# Reshaping a minibinder against a PRC-barrel protein

We begin with a helical minibinder of 63 residues, lying across a PRC-barrel domain-containing protein from Eubacteriales.

The target: MLKKYSGVLGLPVISARDGLKIGTVKDMVFSADNKGILAFLMEKGSYAVKGNVILLRSIISLGNDAVIVDDPANLLEYRRFKKLYQLQERKNLRGLKIFTHTGEDLGVVQDVLFDYRTGKVEGVQVSDGLVQDIIMGRNILPFFGKIEIGNSNILVENEAVEEMMSTGGGLKSRLET

The starting design: MSEMEKIVYDALFDDEAFEKLLGSGKPYAAASILLDFAFESDDEDVGERALKRYYEMREKYEQ

Predicted structure:
């Protein structure tokens, strides 16, 4: 099942080793190359915990109420994580603007839908834009086909948007009797 | 549900319906609806089936 990043944000991080809360999820690290979440970042709640980067594979369980990690020793310090993954800057996927290649404003990334087991981002929830009103009340833009993710914007193919509008929005919504 | 949503929903449970969906020539609309079912469904079985069909469609379309 897909997970929302907003459903993970703010969750306590619990160590399976001793049952202690070690922090709170505060952010994610996204990879544009893989179109996936590499890790979550936590705000540390204990000075005994050295790392604050939670790789997805270090998560035993991602529940509705907590993130369970195997061992706090497996968490990475942010500087080490950046070096290992050769990251220049952390990308924030939430808040990016979404446009077609012809400049049509589709909205803003409100939330990120990802597969917990692989970390792959399958789509985004969109707000404050044309897509929410036209795709029959849907606000999910699938990462299907060619999606370009830049530093400030996401570009989607006009053909993909046109198909979704013609089939699931605009004219089609008037047949909901 | 819209007509397209009904087609996609049926395709979650029926391989012949899914093959018909694949042949419809509307992969982006189907993908959007599949993710909507996977994300918004209260029924975990529906959600898991929708995600599986989404992966199957993406694999075939993007080859």
């Amino acid at each position: 099942m897909l997970k929302k990043y907003s459903g993970v944000l703010g969750l306590p991080v619990i160590s399976a080793r001793d049952g202690l809360k070690i922090g709170t999820v505060k952010d994610m690290v996204f990879s544009a190359d893989n179109k996936g979440i590499l890790a979550f970042l936590m705000e540390k709640g204990s000075y005994a915990v050295k790392g604050n980067v939670i790789l997805l594979r270090s998560i035993i369980s991602l529940g509705n109420d907590a993130v369970i990690v195997d061992d706090p020793a497996n968490l990475l310090e942010y500087r080490r994580f950046k070096k290992l993954y050769q990251l220049q800057e952390r990308k924030n996927l939430r808040g990016l603007k979404i446009f077609t290649h012809t400049g049509e404003d589709l909205g803003v990334v409100q939330d990120v839908l990802f597969d917990y087991r692989t970390g792959k981002v399958e789509g985004v929830q969109v707000s404050d834009g044309l897509v929410q009103d036209i795709i029959m009340g849907r606000n999910i833009l699938p990462f299907f086909g060619k999606i370009e993710i830049g530093n400030s914007n996401i570009l989607v193919e006009n053909e993909a948007v046109e198909e979704m509008m013609s089939t699931g929005g605009g004219l089609k919504s008037r047949l909901e009797t | 549900m819209s007509e397209m949503e009904k087609i996609v929903y049926d395709a979650l449970f029926d391989d012949e319906a899914f093959e018909k969906l694949l042949g419809s020539g509307k992969p982006y609309a189907a993908a959007s609806i599949l993710l909507d079912f996977a994300f918004e469904s209260d029924d975990e079985d529906v959600g898991e089936r929708a995600l599986k069909r989404y992966y199957e469609m993406r694999e075939k379309y993007e080859q």

The structures and binding effects that follow are plausible, but all were computed and none measured.

The binder's third helix ran from the target's E163 and T167, past P142 and I140, to K4 and L113. Its fourth helix lay against the target's L2, E122 and F144, while its first reached R138 and T167. Each candidate was built on the current lead and compared with it.

## P27Q + Y28N + D36F

Probably, P27Q + Y28N + D36F left the binder holding the target about as tightly. Early in helix 3, both Q27 and N28 added hydrogen bonds to target E163, but position 28 let go of target F144. F36 traded a salt bridge with target R138 for contact with I140. Gains and losses may have cancelled.

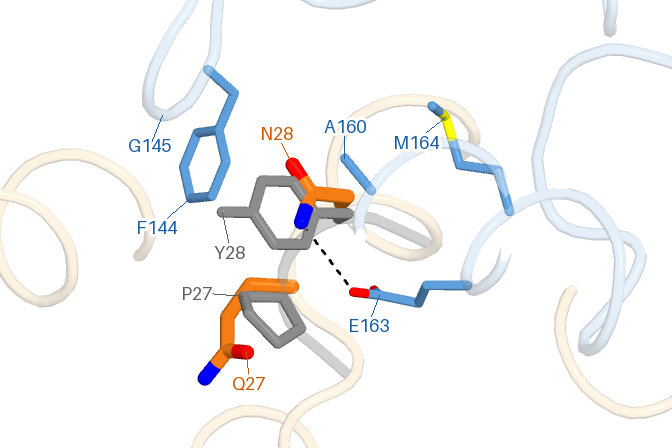
Y28N and P27Q near target F144, A160 and E163, with old side chains gray, new ones orange and target residues blue. Only one of the repeated predictions is pictured each time, with dashes for its possible hydrogen bonds; some don't hold up in repeat predictions, and the text doesn't count them.

## M57R

The predicted affinity with M57R roughly equalled the current lead's. In helix 4, arginine leaned on target F144 as methionine had, perhaps through the hydrocarbon stretch of its side chain.

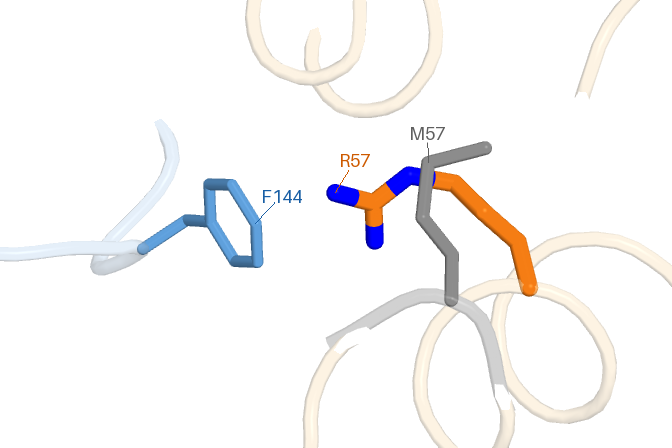
M57R beside target F144.

## S2I + L35G

The modelled effect of S2I + L35G was unfavorable for binding, and no reliable placement emerged. The binder's S2 had touched target M136, while L35, midway along helix 3, had rested on target E122, I140 and P142. Glycine removes that cover and loosens helices, making it the likelier culprit.

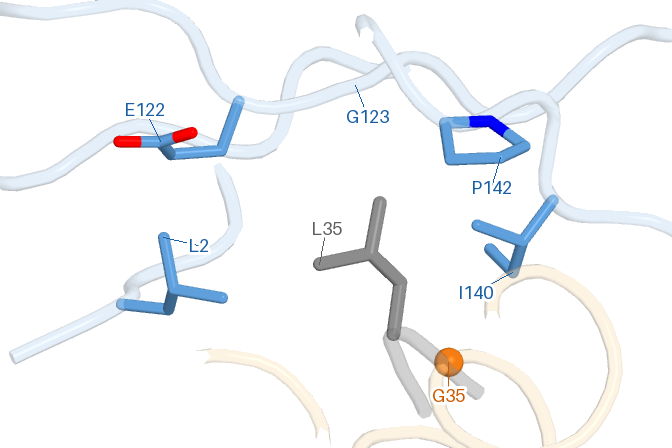
L35G with target E122, I140 and P142.

## A29V + E48K

A29V + E48K probably left binding about as tight. Valine kept the backbone hydrogen bond to target E163 and spread onto M164. In helix 4, E48 had only grazed target M1, and lysine found no lasting partner.

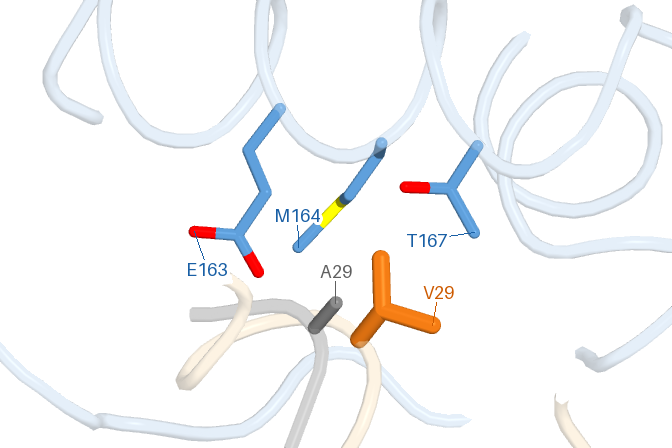
A29V with target E163, M164 and T167.

## A38Y

The computed affinity with A38Y exceeded the current lead's. Alanine, late in helix 3, had scarcely reached target L2. Tyrosine lay against that leucine and hydrogen-bonded to its backbone, apparently bridging a gap. This candidate became the current lead.

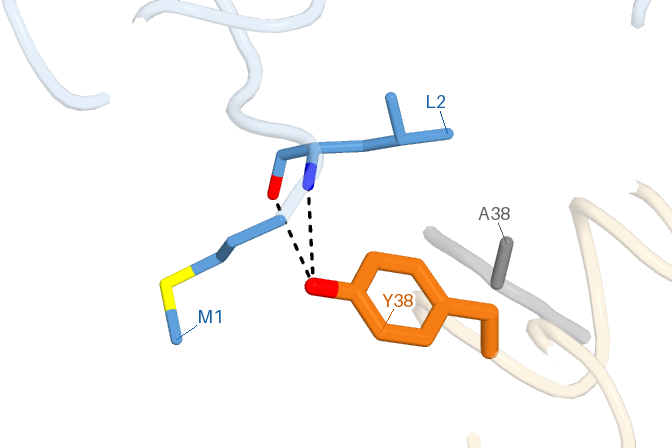
A38Y beside target M1 and L2.

## Y38R

Y38R was predicted to be roughly neutral for binding. Arginine lost both of tyrosine's interactions with target L2 and formed no steady replacement, so the contacts do not explain this tie. Tyrosine stayed.

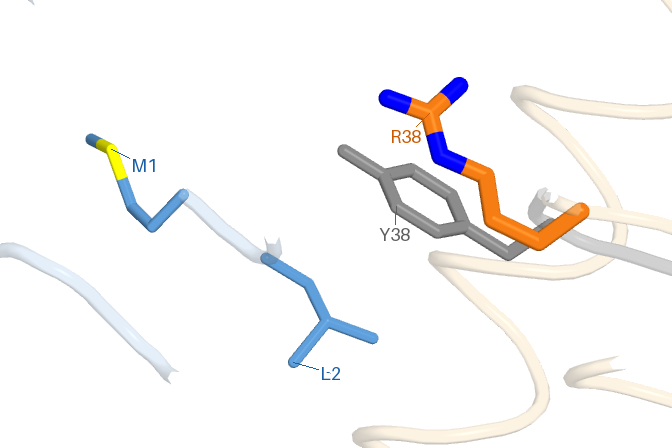
Y38R beside target M1 and L2.

## Y28N + Y55F

Probably, Y28N + Y55F made the binder hold more tightly. Asparagine gave up target F144, but added hydrogen bonds to E163 and the G145 backbone and touched M164. In helix 4, F55 lost tyrosine's hydrogen bond to target D115 and settled against the hydrophobic L2. Neither swap was tried alone, and both went forward into the new lead.

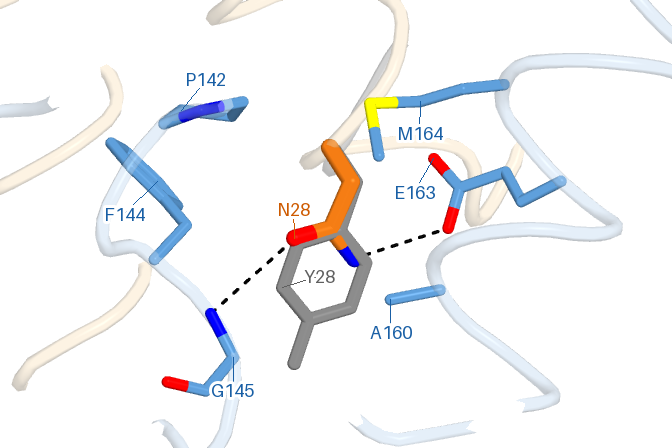
Y28N among target F144, G145, A160, E163 and M164.

## F39K

With F39K, predicted affinity trailed the current lead's by a wide margin. Phenylalanine, late in helix 3, had covered target L2, K3, K4 and L113. Lysine gained a salt bridge to target D111 and hydrogen bonds to K4 and Q125, but left L2 and K3, and the binder's E40 lost its salt bridge to target K4. Polar bonds apparently could not replace a well-seated ring.

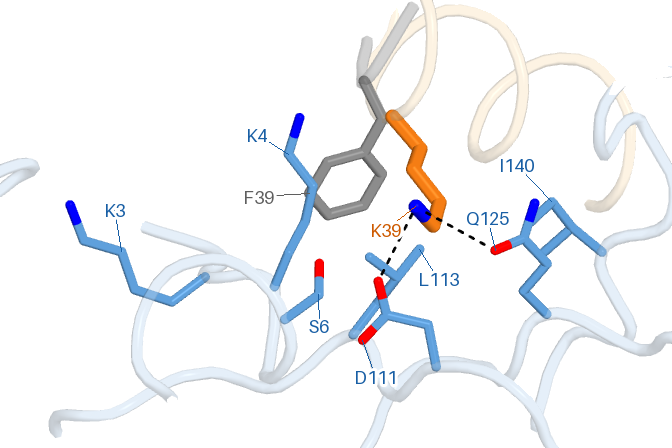
F39K with target K4, D111, L113 and Q125.

## P27S + L35G + E40M

P27S + L35G + E40M came out strongly unfavorable for modelled binding, with no trustworthy arrangement. These helix 3 residues had respectively touched target F144, covered I140 and paired with K4. Any of them could matter, though L35G had already accompanied a setback.

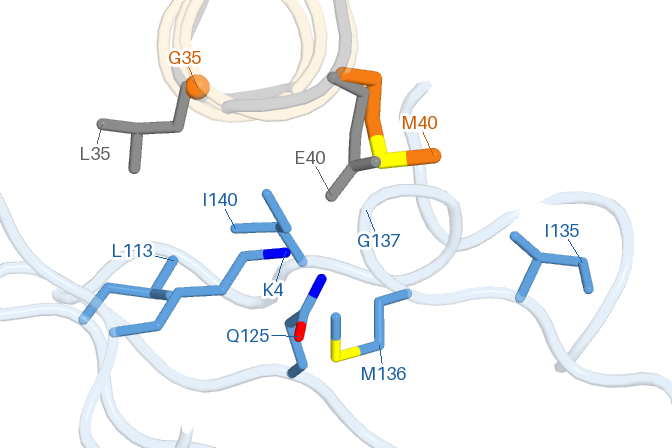
E40M and L35G, laid onto the earlier pose, near target K4, L113 and I140.

## L35K + F39E + F55A

L35K + F39E + F55A probably left the binder holding far less tightly, and its position became uncertain. Three hydrophobic side chains that had covered target I140, L113 and L2 became charged or tiny, presumably stripping away much of the nonpolar interface.

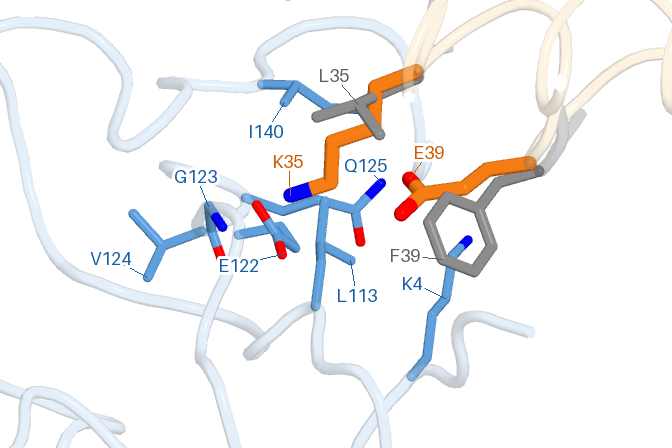
F39E and L35K, laid onto the earlier pose, near target K4, L113 and I140.

## I33Y + Y38M

The expected affinity with I33Y + Y38M trailed the current lead's. Y33, in helix 3, gained contact and a hydrogen bond with target R138, where isoleucine had no partner. M38 still touched target L2 but lost the backbone hydrogen bond. Since arginine had shed that bond without evident cost, the contacts leave the cause open.

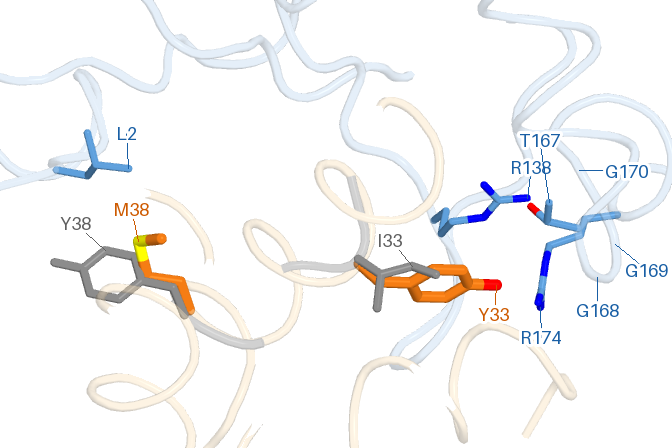
I33Y and Y38M with target R138 and L2.

## G25S + N28F + A31M

The computed effect of G25S + N28F + A31M was unfavorable for binding. Loop position 25 still only skimmed target E163, and M31 met target P142 and F144 as alanine had. F28 reached target L141, P142 and F144 but lost asparagine's side-chain hydrogen bonds. The added bulk may have crowded this patch, as the binder's Y54 and M57 both slipped off F144.

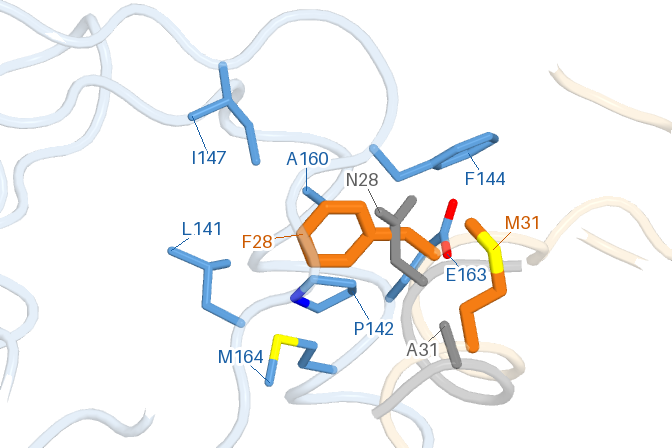
N28F and A31M among target L141, P142, F144 and E163.

## D36Y

Probably, D36Y left the binder holding about as tightly. In the current lead, this helix 3 aspartate only brushed the target. Tyrosine rested against target G137 and R138, but that extra contact seemed to add little.

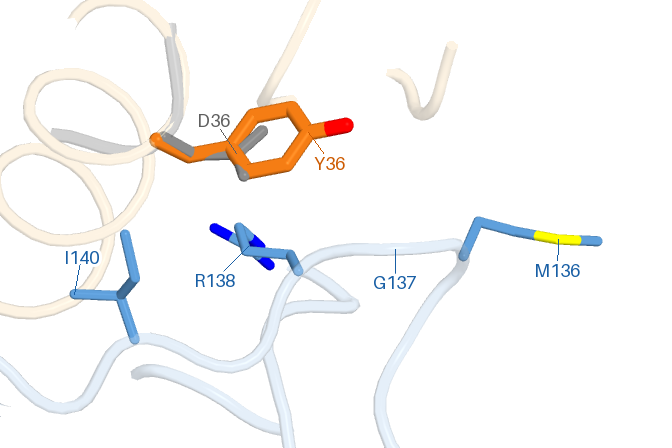
D36Y near target G137, R138 and I140.

## P27Y + A29S + M57V

The predicted affinity with P27Y + A29S + M57V exceeded the current lead's. Y27 stayed on target F144 and added a backbone hydrogen bond to E163. Serine's small hydroxyl bonded to target E163 and T167, while V57 retained contact with F144. The richer polar network may explain the gain, though no swap was isolated. All three entered the new lead.

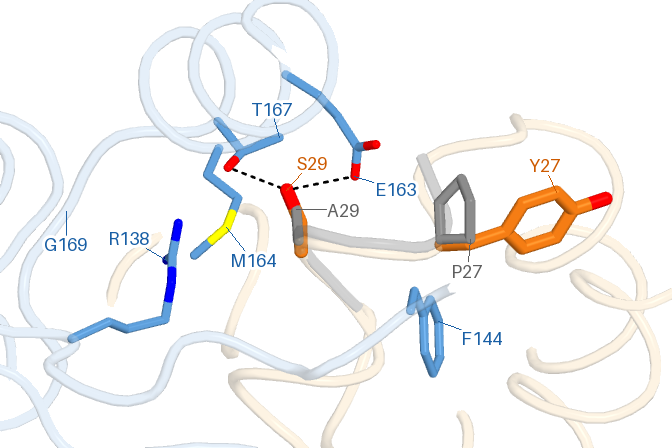
A29S and P27Y with target F144, E163 and T167.

## Y38T + L51V

Y38T + L51V was computed to be highly unfavorable for binding, leaving no dependable pose. Y38 and helix 4's L51 had both held target L2. Shorter, beta-branched replacements may have fallen short of it or strained their helices.

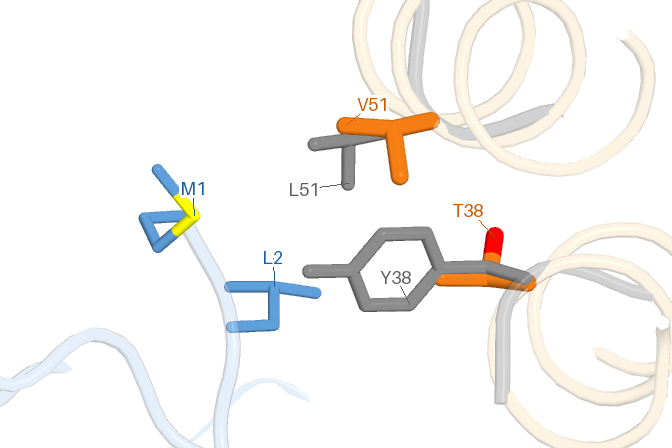
Y38T and L51V, laid onto the earlier pose, near target M1 and L2.

## D36Y + Y54F

D36Y + Y54F probably left binding about as tight. Y36 merely grazed target R138 and I140. In helix 4, F54 lost tyrosine's hydrogen bond to target E122 but still lay against E122 and F144, suggesting that the ring mattered more than its hydroxyl.

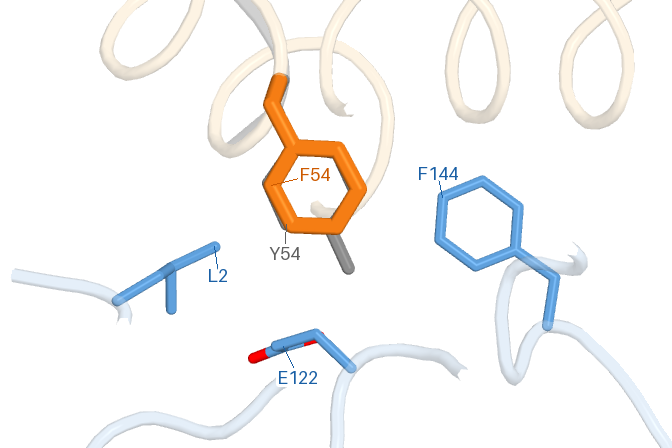
Y54F with target L2, E122 and F144.

## L35K

With L35K alone, modelled affinity fell far below the current lead's, and the binder could not be reliably placed. Leucine had covered target I140. Burying a charge against that hydrophobic residue was presumably too costly, even with the target's acidic E122 nearby.

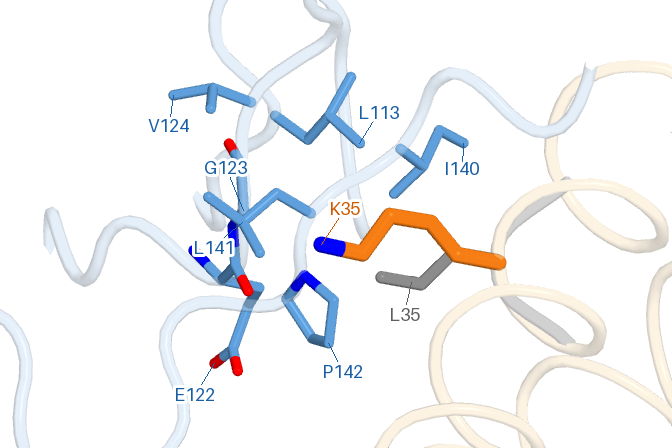
L35K, laid onto the earlier pose, near target E122, I140 and P142.

## S29D

The predicted effect of S29D was strongly unfavorable for binding. Aspartate kept the backbone bond to target E163 but lost serine's side-chain bonds to E163 and T167, and the binder shifted. Alanine and valine had been accommodated without those bonds, so repulsion from E163 is the likelier explanation.

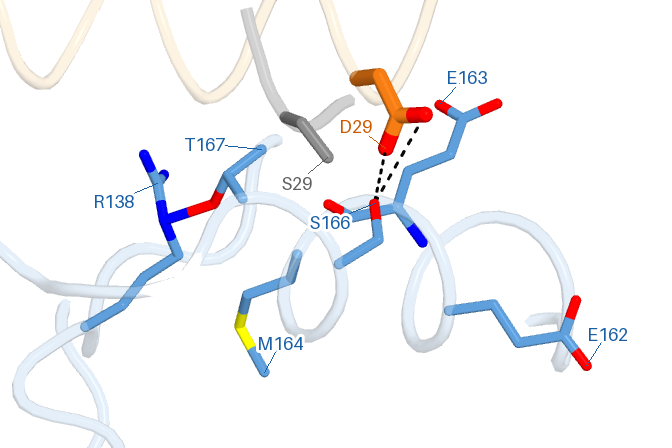
S29D beside target E163, M164 and T167.

## E5Y + Y54G + Y61D

Probably, E5Y + Y54G + Y61D left the binder holding far less tightly, with no convincing pose. E5, in helix 1, had no steady partner by then. Y54 and Y61, however, had both flanked target F144, and removing these two helix 4 rings plausibly dismantled that contact.

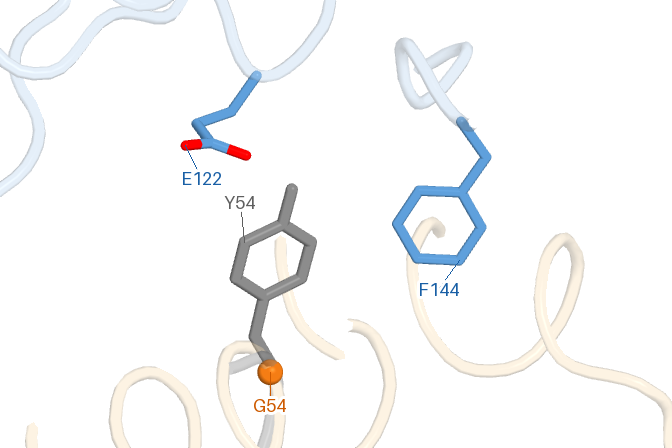
Y54G, laid onto the earlier pose, near target E122 and F144.

## What this target wants

The best design carried P27Y + Y28N + A29S + A38Y + Y55F + M57V. It was predicted to bind far better than the start, with a confidently modelled interface.

Its sequence: MSEMEKIVYDALFDDEAFEKLLGSGKYNSAASILLDFYFESDDEDVGERALKRYFEVREKYEQ

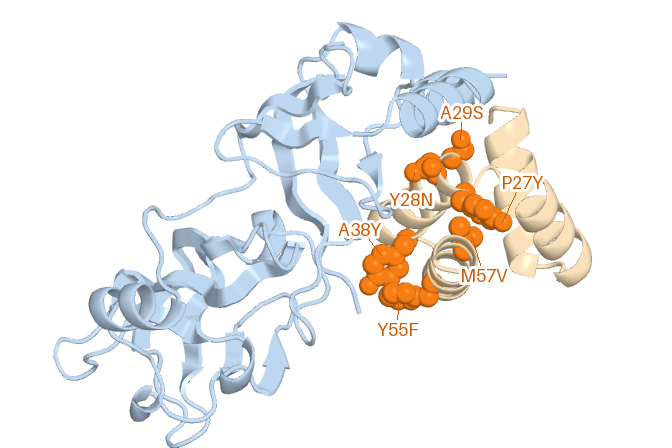
The final complex, target pale blue and binder pale orange, with side chains that differ from the start as orange spheres.

The predictions favored a hydrophobic middle: binder L35 over target I140, and binder F39 over target L2 and L113. Lysine at either position was very costly. They also favored long side chains around target L2, with tyrosine at binder position 38, where arginine did about as well, and leucine at 51.

Around target F144, the preferred designs kept rings at binder positions 54 and 61 and a small alanine at 31, while 57 accepted varied side chains. Facing target E163 and T167, they paired backbone hydrogen bonds with small, neutral polar residues, N28 and S29, although those gains came in combinations. Position 36 offered little.

The predictions argued against an acid at binder position 29 and, less directly, against glycine at 35 or 54, added bulk at 28 and 31 together, and shortening 38 and 51 together.